# Antibody Fv mutations against BarA

The target is the signal transduction histidine-protein kinase BarA.

Target sequence: MKVLYIDDSPLQIKLMGIFLKNNPKLELVPAQSGKEGIYKAQNEPTDIILLDMEMPEMDGEAVLKALKQSHLTSDIPVIMFTSSDEPGLEEKLVNLGAAAFLKKPHGIQALNNTITMVIDRAN

Starting Fv, with heavy and light chains each numbered sequentially: VH: QVQLLESGGGLVQPGGSLRLSCAASGFTLSSDDMSWVRQAPGKGLEWVSGIRRKGGRTYYADSVKGRFTISRDNSKNTLYLQMNSLRAEDTAVYYCARVNPRSGSRFDYDYWGQGTLVTVSS VL: QSVLTQPPSASGTPGQRVTISCSGSSSNIEFGHVSWYQQLPGTAPKLLIYKNNERLSGVPDRFSGSKSGTSASLAISGLQSEDEADYYCSALDPKVDGLVFGGGTKLTVL

Computed backbone of the complex, before any changes:
């Protein structure tokens, strides 16, 4: 399964690669900006998207909207990541089409459980 | 050897309908992503529609959404393009094309048919 | 108006090296993959280059592709008379939500 991870931090991308290497069924595809992430999701086969909310220029909400408006990517489940405690944020993102929401900081177990739940629900 | 053969083109009036076929040989059509690409006489190439190998999800250019339907019949190894509400600007040679499986992209076409001409004219 | 801009024509003599440009934007070429097609007169297009610079099997190594910023180039070294054709670049464009082709370049071998 191909997992597209959209995060502007090279360090976070590297850490996600380490977190996911214990699951040989998953292949991480990185994107370091919202624009790059949208392009890769449209151009390449992608089974699930991990999307960081806090990014410069094009934040995760804008990326989520673009992904759900495109006929090429609207069916790809998107897990949102954020450190925000804003009330009602999770409901807002789910209403915009997010498949799940994961608050930072999170452990590797919470990440794996969320990915598994989203994959099972998409099947 | 891979071959694609389009058929079903012809002359049709504006508002009419036409169904194009693309017979595939040398590979199983459902194993690869497929597309239709068109070329108006004397003009460049324009992507029209695509269909994924798995799940059969379909995609359309804005210029044809709601009017054209891509489909396939795996038992006949054949791709189709149903064209409704045809307009003069739909006049073109229509090619079917197979996505290159090694490209990692849904839009790189390594095999093309010979094309079939659709003319929309009153 | 084409999203990807190519010169309408190019020419060279046998043995020469010619280049064909394809100008786009940050949304299509800069972050993406450019492909190149050859179309001989009266025939269907033929894929030459994908992923910016990868030659399809069977394409002579005198064909090469490159990308820099928002522009891409197809280079043909050792030009031959059979290279006389139309050449198209292509890229995915998220703003169009689909594939776009350049307007094409007619290459004449003098």
């Amino acid at each position: 399964m191909k997992v597209l991870y959209i995060d502007d931090s090279p360090l976070q991308i590297k850490l996600m690669g380490i977190f996911l290497k214990n699951n040989p069924k998953l292949e991480l595809v990185p994107a370091q900006s919202g624009k790059e992430g949208i392009y890769k999701a449209q151009n390449e086969p992608t089974d699930i998207i991990l999307l960081d909310m806090e990014m410069p220029e094009m934040d995760g909400e804008a990326v989520l909207k673009a992904l759900k408006q495109s006929h090429l990517t609207s069916d790809i489940p998107v897990i949102m990541f954020t450190s925000s405690d804003e009330p009602g944020l999770e409901e807002k993102l789910v209403n915009l089409g997010a498949a799940a929401f994961l608050k930072k900081p999170h452990g590797i177990q919470a990440l794996n459980n969320t990915i598994t739940m989203v994959i099972d629900r998409a099947n | 050897q891979v071959q694609l053969l389009e058929s079903g083109g012809g002359l049709v009036q504006p508002g009419g309908s036409l169904r194009l076929s693309c017979a595939a040989s040398g590979f199983t059509l459902s194993s690869d992503d497929m597309s239709w690409v068109r070329q108006a006489p004397g003009k460049g190439l324009e992507w029209v529609s695509g269909i994924r190998r798995k799940g059969g999800r379909t995609y359309y250019a804005d210029s044809v959404k709601g009017r054209f339907t891509i489909s396939r019949d795996n038992s006949k190894n054949t791709l189709y393009l149903q064209m409704n509400s045809l307009r003069a600007e739909d006049t073109a040679v229509y090619y079917c094309a197979r996505v290159n499986p090694r490209s990692g992209s849904r839009f790189d076409y390594d095999y093309w048919g010979q094309g079939t001409l659709v003319t929309v004219s009153s | 108006q084409s999203v990807l801009t190519q010169p309408p024509s190019a020419s060279g003599t046998p043995g020469q090296r010619v280049t064909i440009s394809c100008s786009g934007s940050s949304s299509n070429i800069e972050f993406g993959h450019v492909s190149w097609y050859q179309q001989l007169p009266g025939t269907a297009p033929k894929l030459l280059i994908y992923k910016n610079n990868e030659r399809l099997s069977g394409v002579p190594d005198r064909f090469s592709g490159s990308k820099s910023g928002t522009s891409a180039s197809l280079a043909i070294s050792g030009l031959q008379s059979e290279d006389e054709a139309d050449y198209y670049c292509s890229a995915l464009d998220p703003k169009v939500d689909g594939l776009v082709f350049g307007g094409g370049t007619k290459l004449t071998v003098l």

All structures and binding outcomes here are computed, and none has been checked by experiment.

## The heavy loops and light CDR-L1

Trial 1 makes heavy G55R, at a CDR-H2 glycine with no lasting target contact. Predicted affinity is lower than for the starting design, which stays. The variant cannot be placed reliably on the target, so the cause is unclear.

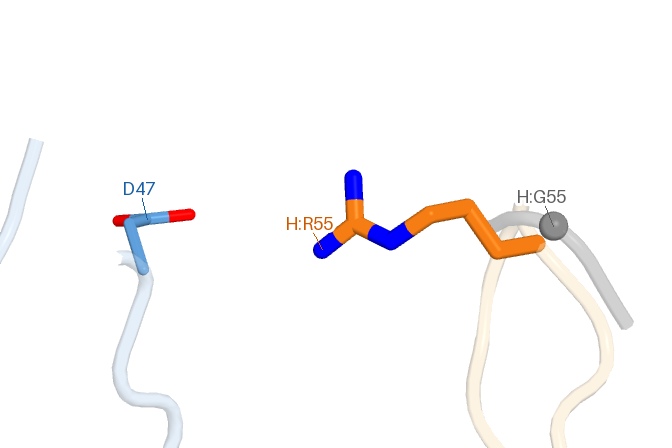
Heavy G55R laid onto the earlier pose near target Asp47, with the old residue gray, the new one orange and the target blue. Throughout, dashed lines are the polar contacts of just the one model drawn; the text counts only contacts that most of the models share.

Trial 2 makes heavy R52Q/R106K. Heavy Arg52 forms a salt bridge with target Asp75 and hydrogen-bonds to the backbone of target Leu72. Heavy Arg106 hydrogen-bonds along the target backbone from Ala41 to Glu44 and rests on Pro45. Computed binding goes up, and both mutations are kept. Heavy Gln52 meets target Pro45 and hydrogen-bonds to Asp47, while heavy Lys106 lies along target Asn43 to Pro45, retaining backbone bonds to Gln42 and Asn43. Smaller side chains may fit this loop more easily, though neither mutation is tested alone.

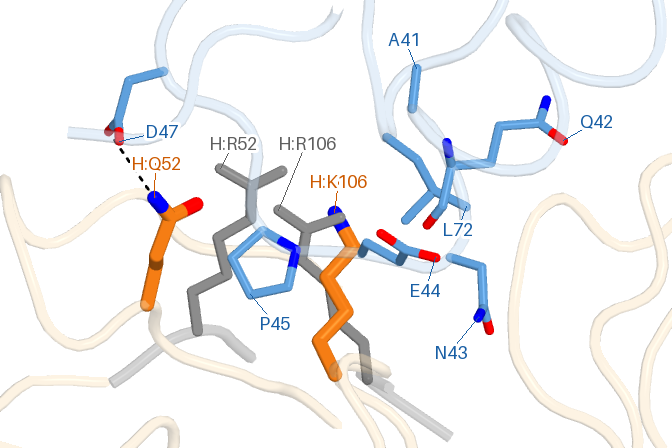
Heavy R52Q/R106K with target Ala41 to Pro45, Asp47 and Leu72.

Trial 3 pairs heavy Y59V with light F31R. The tyrosine rests against target Leu72, and the phenylalanine against target Lys35 and Tyr39. The pair is predicted to bind more tightly and is carried forward. Heavy Val59 still contacts target Leu72, while light Arg31 lies on target Tyr39 and hydrogen-bonds to Gln42. Arginine plausibly suits this partly aromatic, partly polar helix face, but the gain belongs to the pair.

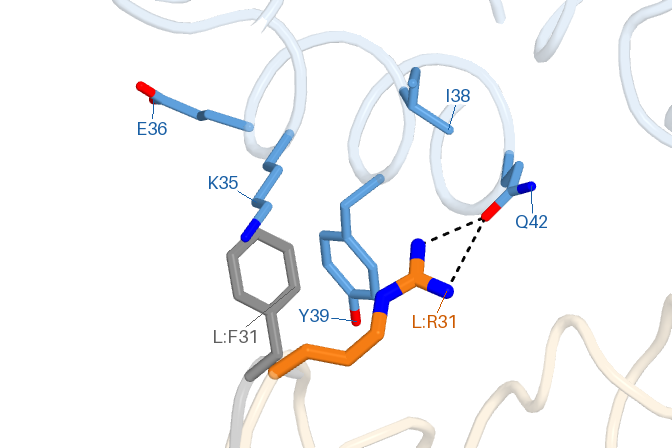
Light F31R beside target Lys35, Tyr39 and Gln42.

In trial 4, heavy K54F replaces a CDR-H2 lysine that has no regular partner on the target. Predicted affinity falls sharply, so the lysine stays. No dependable pose emerges; losing a positive charge near target Asp47 is one possible cause.

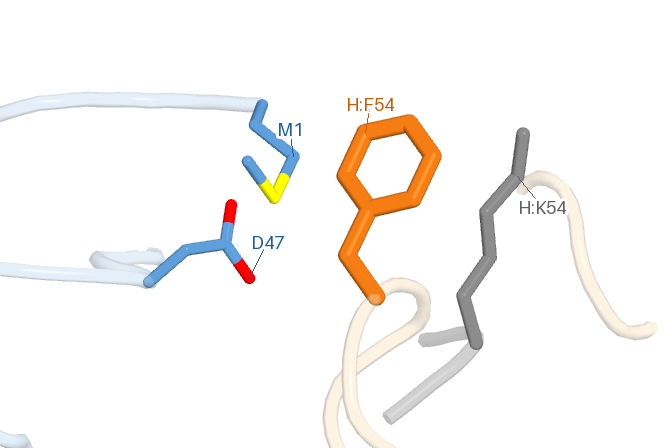
Heavy K54F near target Met1 and Asp47.

## Around target Tyr39, Asn43 and Leu72

Trial 5 combines heavy R53F with light L92Q. Heavy Arg53 sits near the like charge of target Lys2, and light Leu92 nestles among target Tyr39, Gln42, Asn43 and Leu72. The pair is predicted to destabilize the complex greatly and is dropped. The new arrangement is uncertain. A polar amide may sit poorly in the leucine's place, but the heavy mutation could also be responsible.

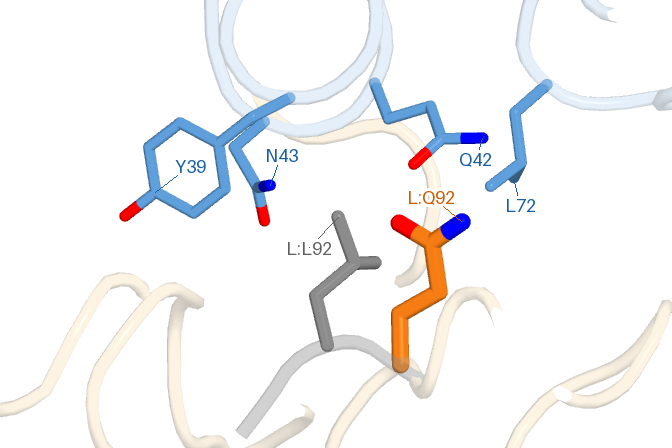
Light L92Q among target Tyr39, Gln42, Asn43 and Leu72.

Trial 6 makes light D97Y/G98I in CDR-L3. The aspartate hydrogen-bonds to target Ser70 and the His71 backbone, and the glycine grazes target Leu72. Computed binding goes down steeply, and neither mutation is kept. There is no reliable pose to inspect, but lost hydrogen bonds or crowding of the loop could account for it.

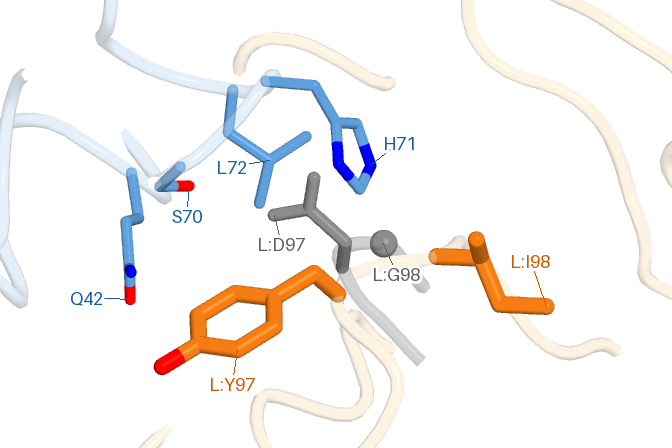
Light D97Y/G98I with target Gln42, Ser70, His71 and Leu72.

Trial 7, light E30D, shortens a CDR-L1 side chain that makes no consistent target contact. Predicted affinity is essentially unchanged, and the best design so far keeps glutamate. Aspartate also stays clear of the target and has the same charge, which probably explains the indifference.

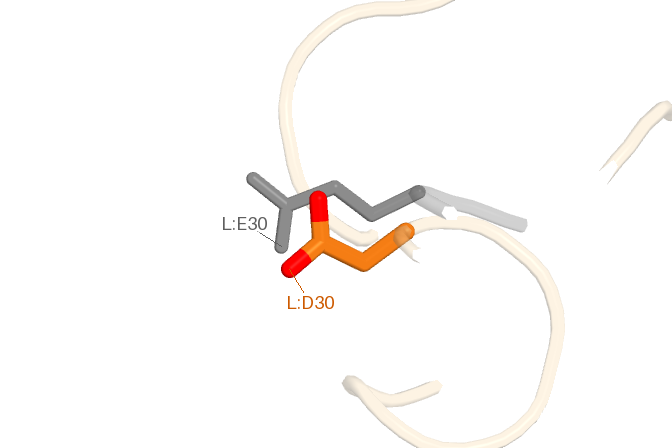
Light E30D, with no target residue close enough to draw.

Trial 8 makes light R31I/D97L. The arginine engages target Tyr39 and Gln42, and the aspartate target Ser70 and His71. This variant is predicted to bind far more weakly and is set aside. Its placement is unresolved. Neither new side chain can hydrogen-bond, a likely cost at one or both sites.

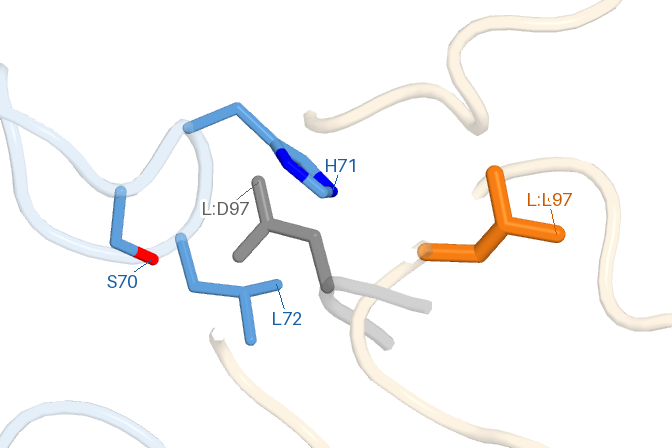
Light D97L beside target Ser70, His71 and Leu72.

Trial 9, heavy F107Y, adds a hydroxyl to a CDR-H3 ring that presses on target Asn43. Predicted affinity is much lower, so phenylalanine remains. The model settles on no trustworthy pose; perhaps the hydroxyl lacks room or is buried without a partner.

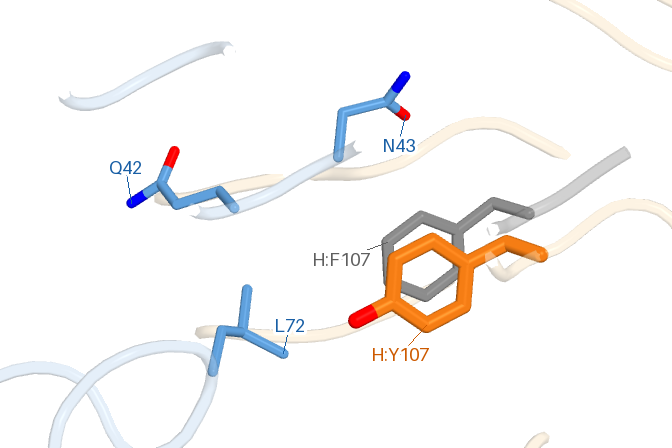
Heavy F107Y near target Gln42, Asn43 and Leu72.

## The rim of CDR-H3 and the light loops

Trial 10 joins heavy G104R with light R31T. The glycine brushes target Asn43 to Pro45, while light Arg31 holds target Tyr39 and Gln42. Computed binding goes down, and the pair is discarded. Heavy Arg104 forms salt bridges with target Glu27 and Glu44 but approaches Lys2. Light Thr31 scarcely reaches target Tyr39 and loses the Gln42 bond, and heavy Arg57, Lys65 and Ser105 also lose contacts. These costs seem to outweigh the new salt bridges.

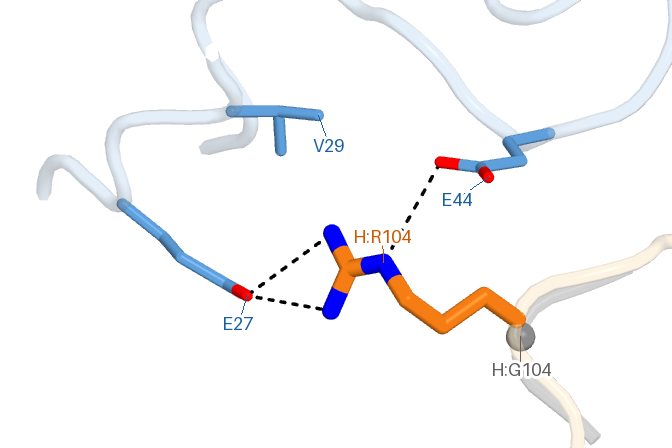
Heavy G104R with target Glu27, Val29 and Glu44.

Trial 11 makes light G32Y/G98Q, at glycines that skim target Tyr39 and Leu72, respectively. Predicted affinity falls a long way, and both glycines stay. No clear pose results. Either site may lack space for a side chain or need glycine's backbone flexibility.

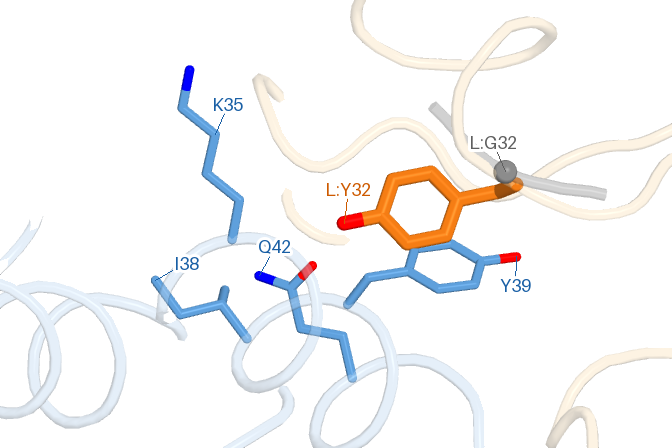
Light G32Y laid onto the earlier pose, near target Lys35, Ile38, Tyr39 and Gln42.

Trial 12, light P94L, replaces a CDR-L3 proline in faint contact with target Gln42. Predicted affinity rises, making this the best design so far. Leucine touches the same residue just as faintly, so the contacts do not explain the gain. Removing proline might let the loop relax.

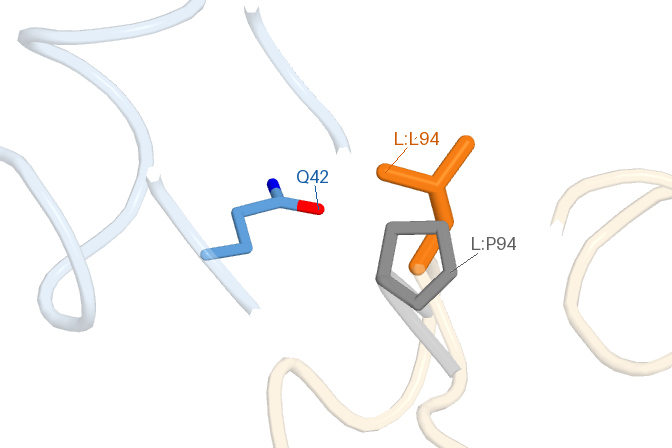
Light P94L beside target Gln42.

## CDR-H2 and the target loops at Asp47 and Asp75

Trial 13 makes heavy V59Y/Y109F. Heavy Val59 sits against target His71 and Leu72, while heavy Tyr109 has no persistent contact. Computed binding holds about level, and neither mutation is adopted. The restored heavy Tyr59 contacts target Leu72, and heavy Gln52 regains contacts with target Pro45 and Asp47 that had lapsed. Either side chain at heavy position 59 appears able to cover the target leucine.

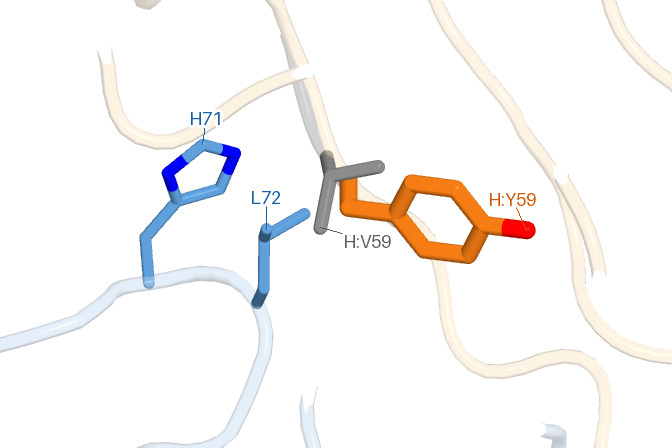
Heavy V59Y with target His71 and Leu72.

Trial 14 combines heavy R57K with light R31K. Heavy Arg57 lies across target Asp75 and Ile76, and light Arg31 contacts target Tyr39 and Gln42. The pair is predicted to destabilize the complex severely, so both arginines stay. Heavy Lys57 keeps target Asp75 and bonds to the Leu72 backbone but leaves Ile76. Light Lys31 only grazes target Lys35 and Tyr39. Charge is conserved, so arginine's reach and broad, flat tip probably matter at one site or both.

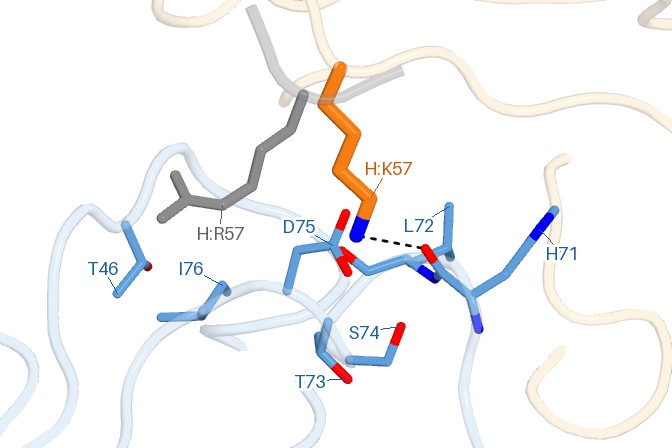
Heavy R57K near target Thr46 and His71 to Ile76.

Trial 15 tries heavy K54F on the design that now carries light P94L; the lysine still lacks a steady partner. Predicted affinity is again far lower, and the mutation is dropped. This time heavy Phe54 is modelled against target Met1 and Asp47. Covering a carboxylate with a nonpolar ring while removing a nearby positive charge may cost more than the packing returns.

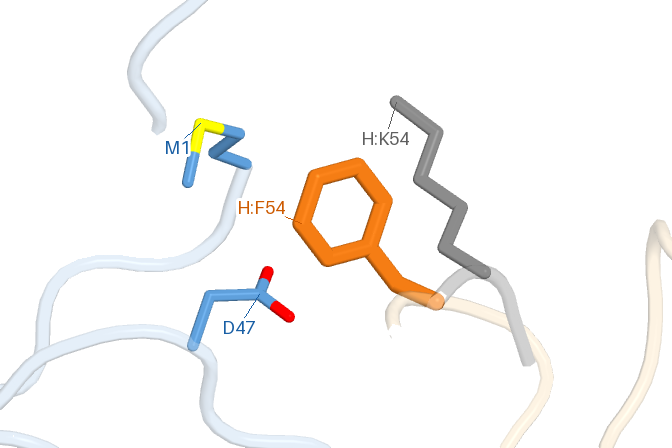
Heavy K54F with target Met1 and Asp47.

Trial 16 makes heavy G55R/V59Y. The glycine has no stable contact, and the valine touches target His71 and Leu72. Predicted affinity stays about the same, leaving the best design so far in place. Heavy Arg55 forms a salt bridge with target Asp47 and hydrogen-bonds to Asn123, while heavy Tyr59 rests on target Leu72. The new bonds may only repay the cost of ordering and desolvating arginine, which also brings no benefit in trial 1.

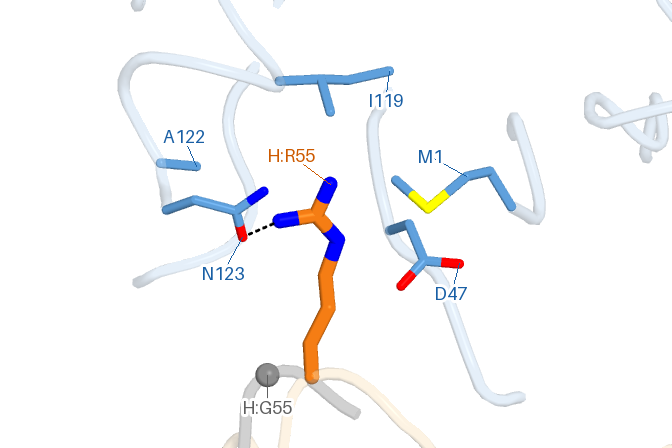
Heavy G55R near target Met1, Asp47 and Asn123.

## The whole interface

The best design overall comes from trial 12 and carries heavy R52Q/Y59V/R106K and light F31R/P94L. It is predicted to bind far more tightly than the starting design, with moderate confidence in the modelled interface.

Final sequences: VH: QVQLLESGGGLVQPGGSLRLSCAASGFTLSSDDMSWVRQAPGKGLEWVSGIQRKGGRTVYADSVKGRFTISRDNSKNTLYLQMNSLRAEDTAVYYCARVNPRSGSKFDYDYWGQGTLVTVSS VL: QSVLTQPPSASGTPGQRVTISCSGSSSNIERGHVSWYQQLPGTAPKLLIYKNNERLSGVPDRFSGSKSGTSASLAISGLQSEDEADYYCSALDLKVDGLVFGGGTKLTVL

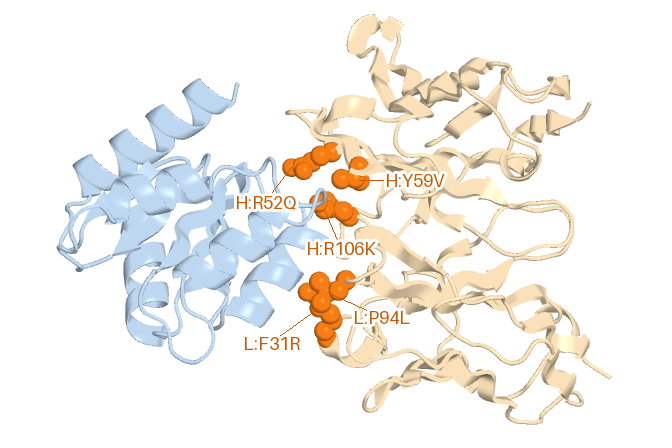
The final complex, with the target pale blue, the binder pale orange and side chains that differ from the start as orange spheres.

Against the target helix at Tyr39 to Asn43, the predictions favor arginine at light 31 for packing and hydrogen bonding, with nonpolar side chains at light Leu92 and heavy Phe107. Heavy Ser105 and the light His33 backbone add hydrogen bonds, and the long side chain of heavy Lys106 follows the target on to Pro45.

Along target Ser70 to Ile76, they favor a small hydrogen-bond acceptor at light Asp97 and arginine at heavy 57, with heavy Lys65 bonding to target His71. Heavy 59 appears to accept valine or tyrosine. Leucine is favored over proline at light 94, the only gain traced to a single mutation.

The predictions disfavor phenylalanine at heavy 54 and tyrosine at heavy 107. Paired mutations also argue, less directly, against enlarging light Gly32 or Gly98, making light 92 polar, or replacing light Arg31, light Asp97 or heavy Arg57. Variants with extra salt bridges at the rim bring no predicted gain, so preserving the central packing and hydrogen bonds comes first.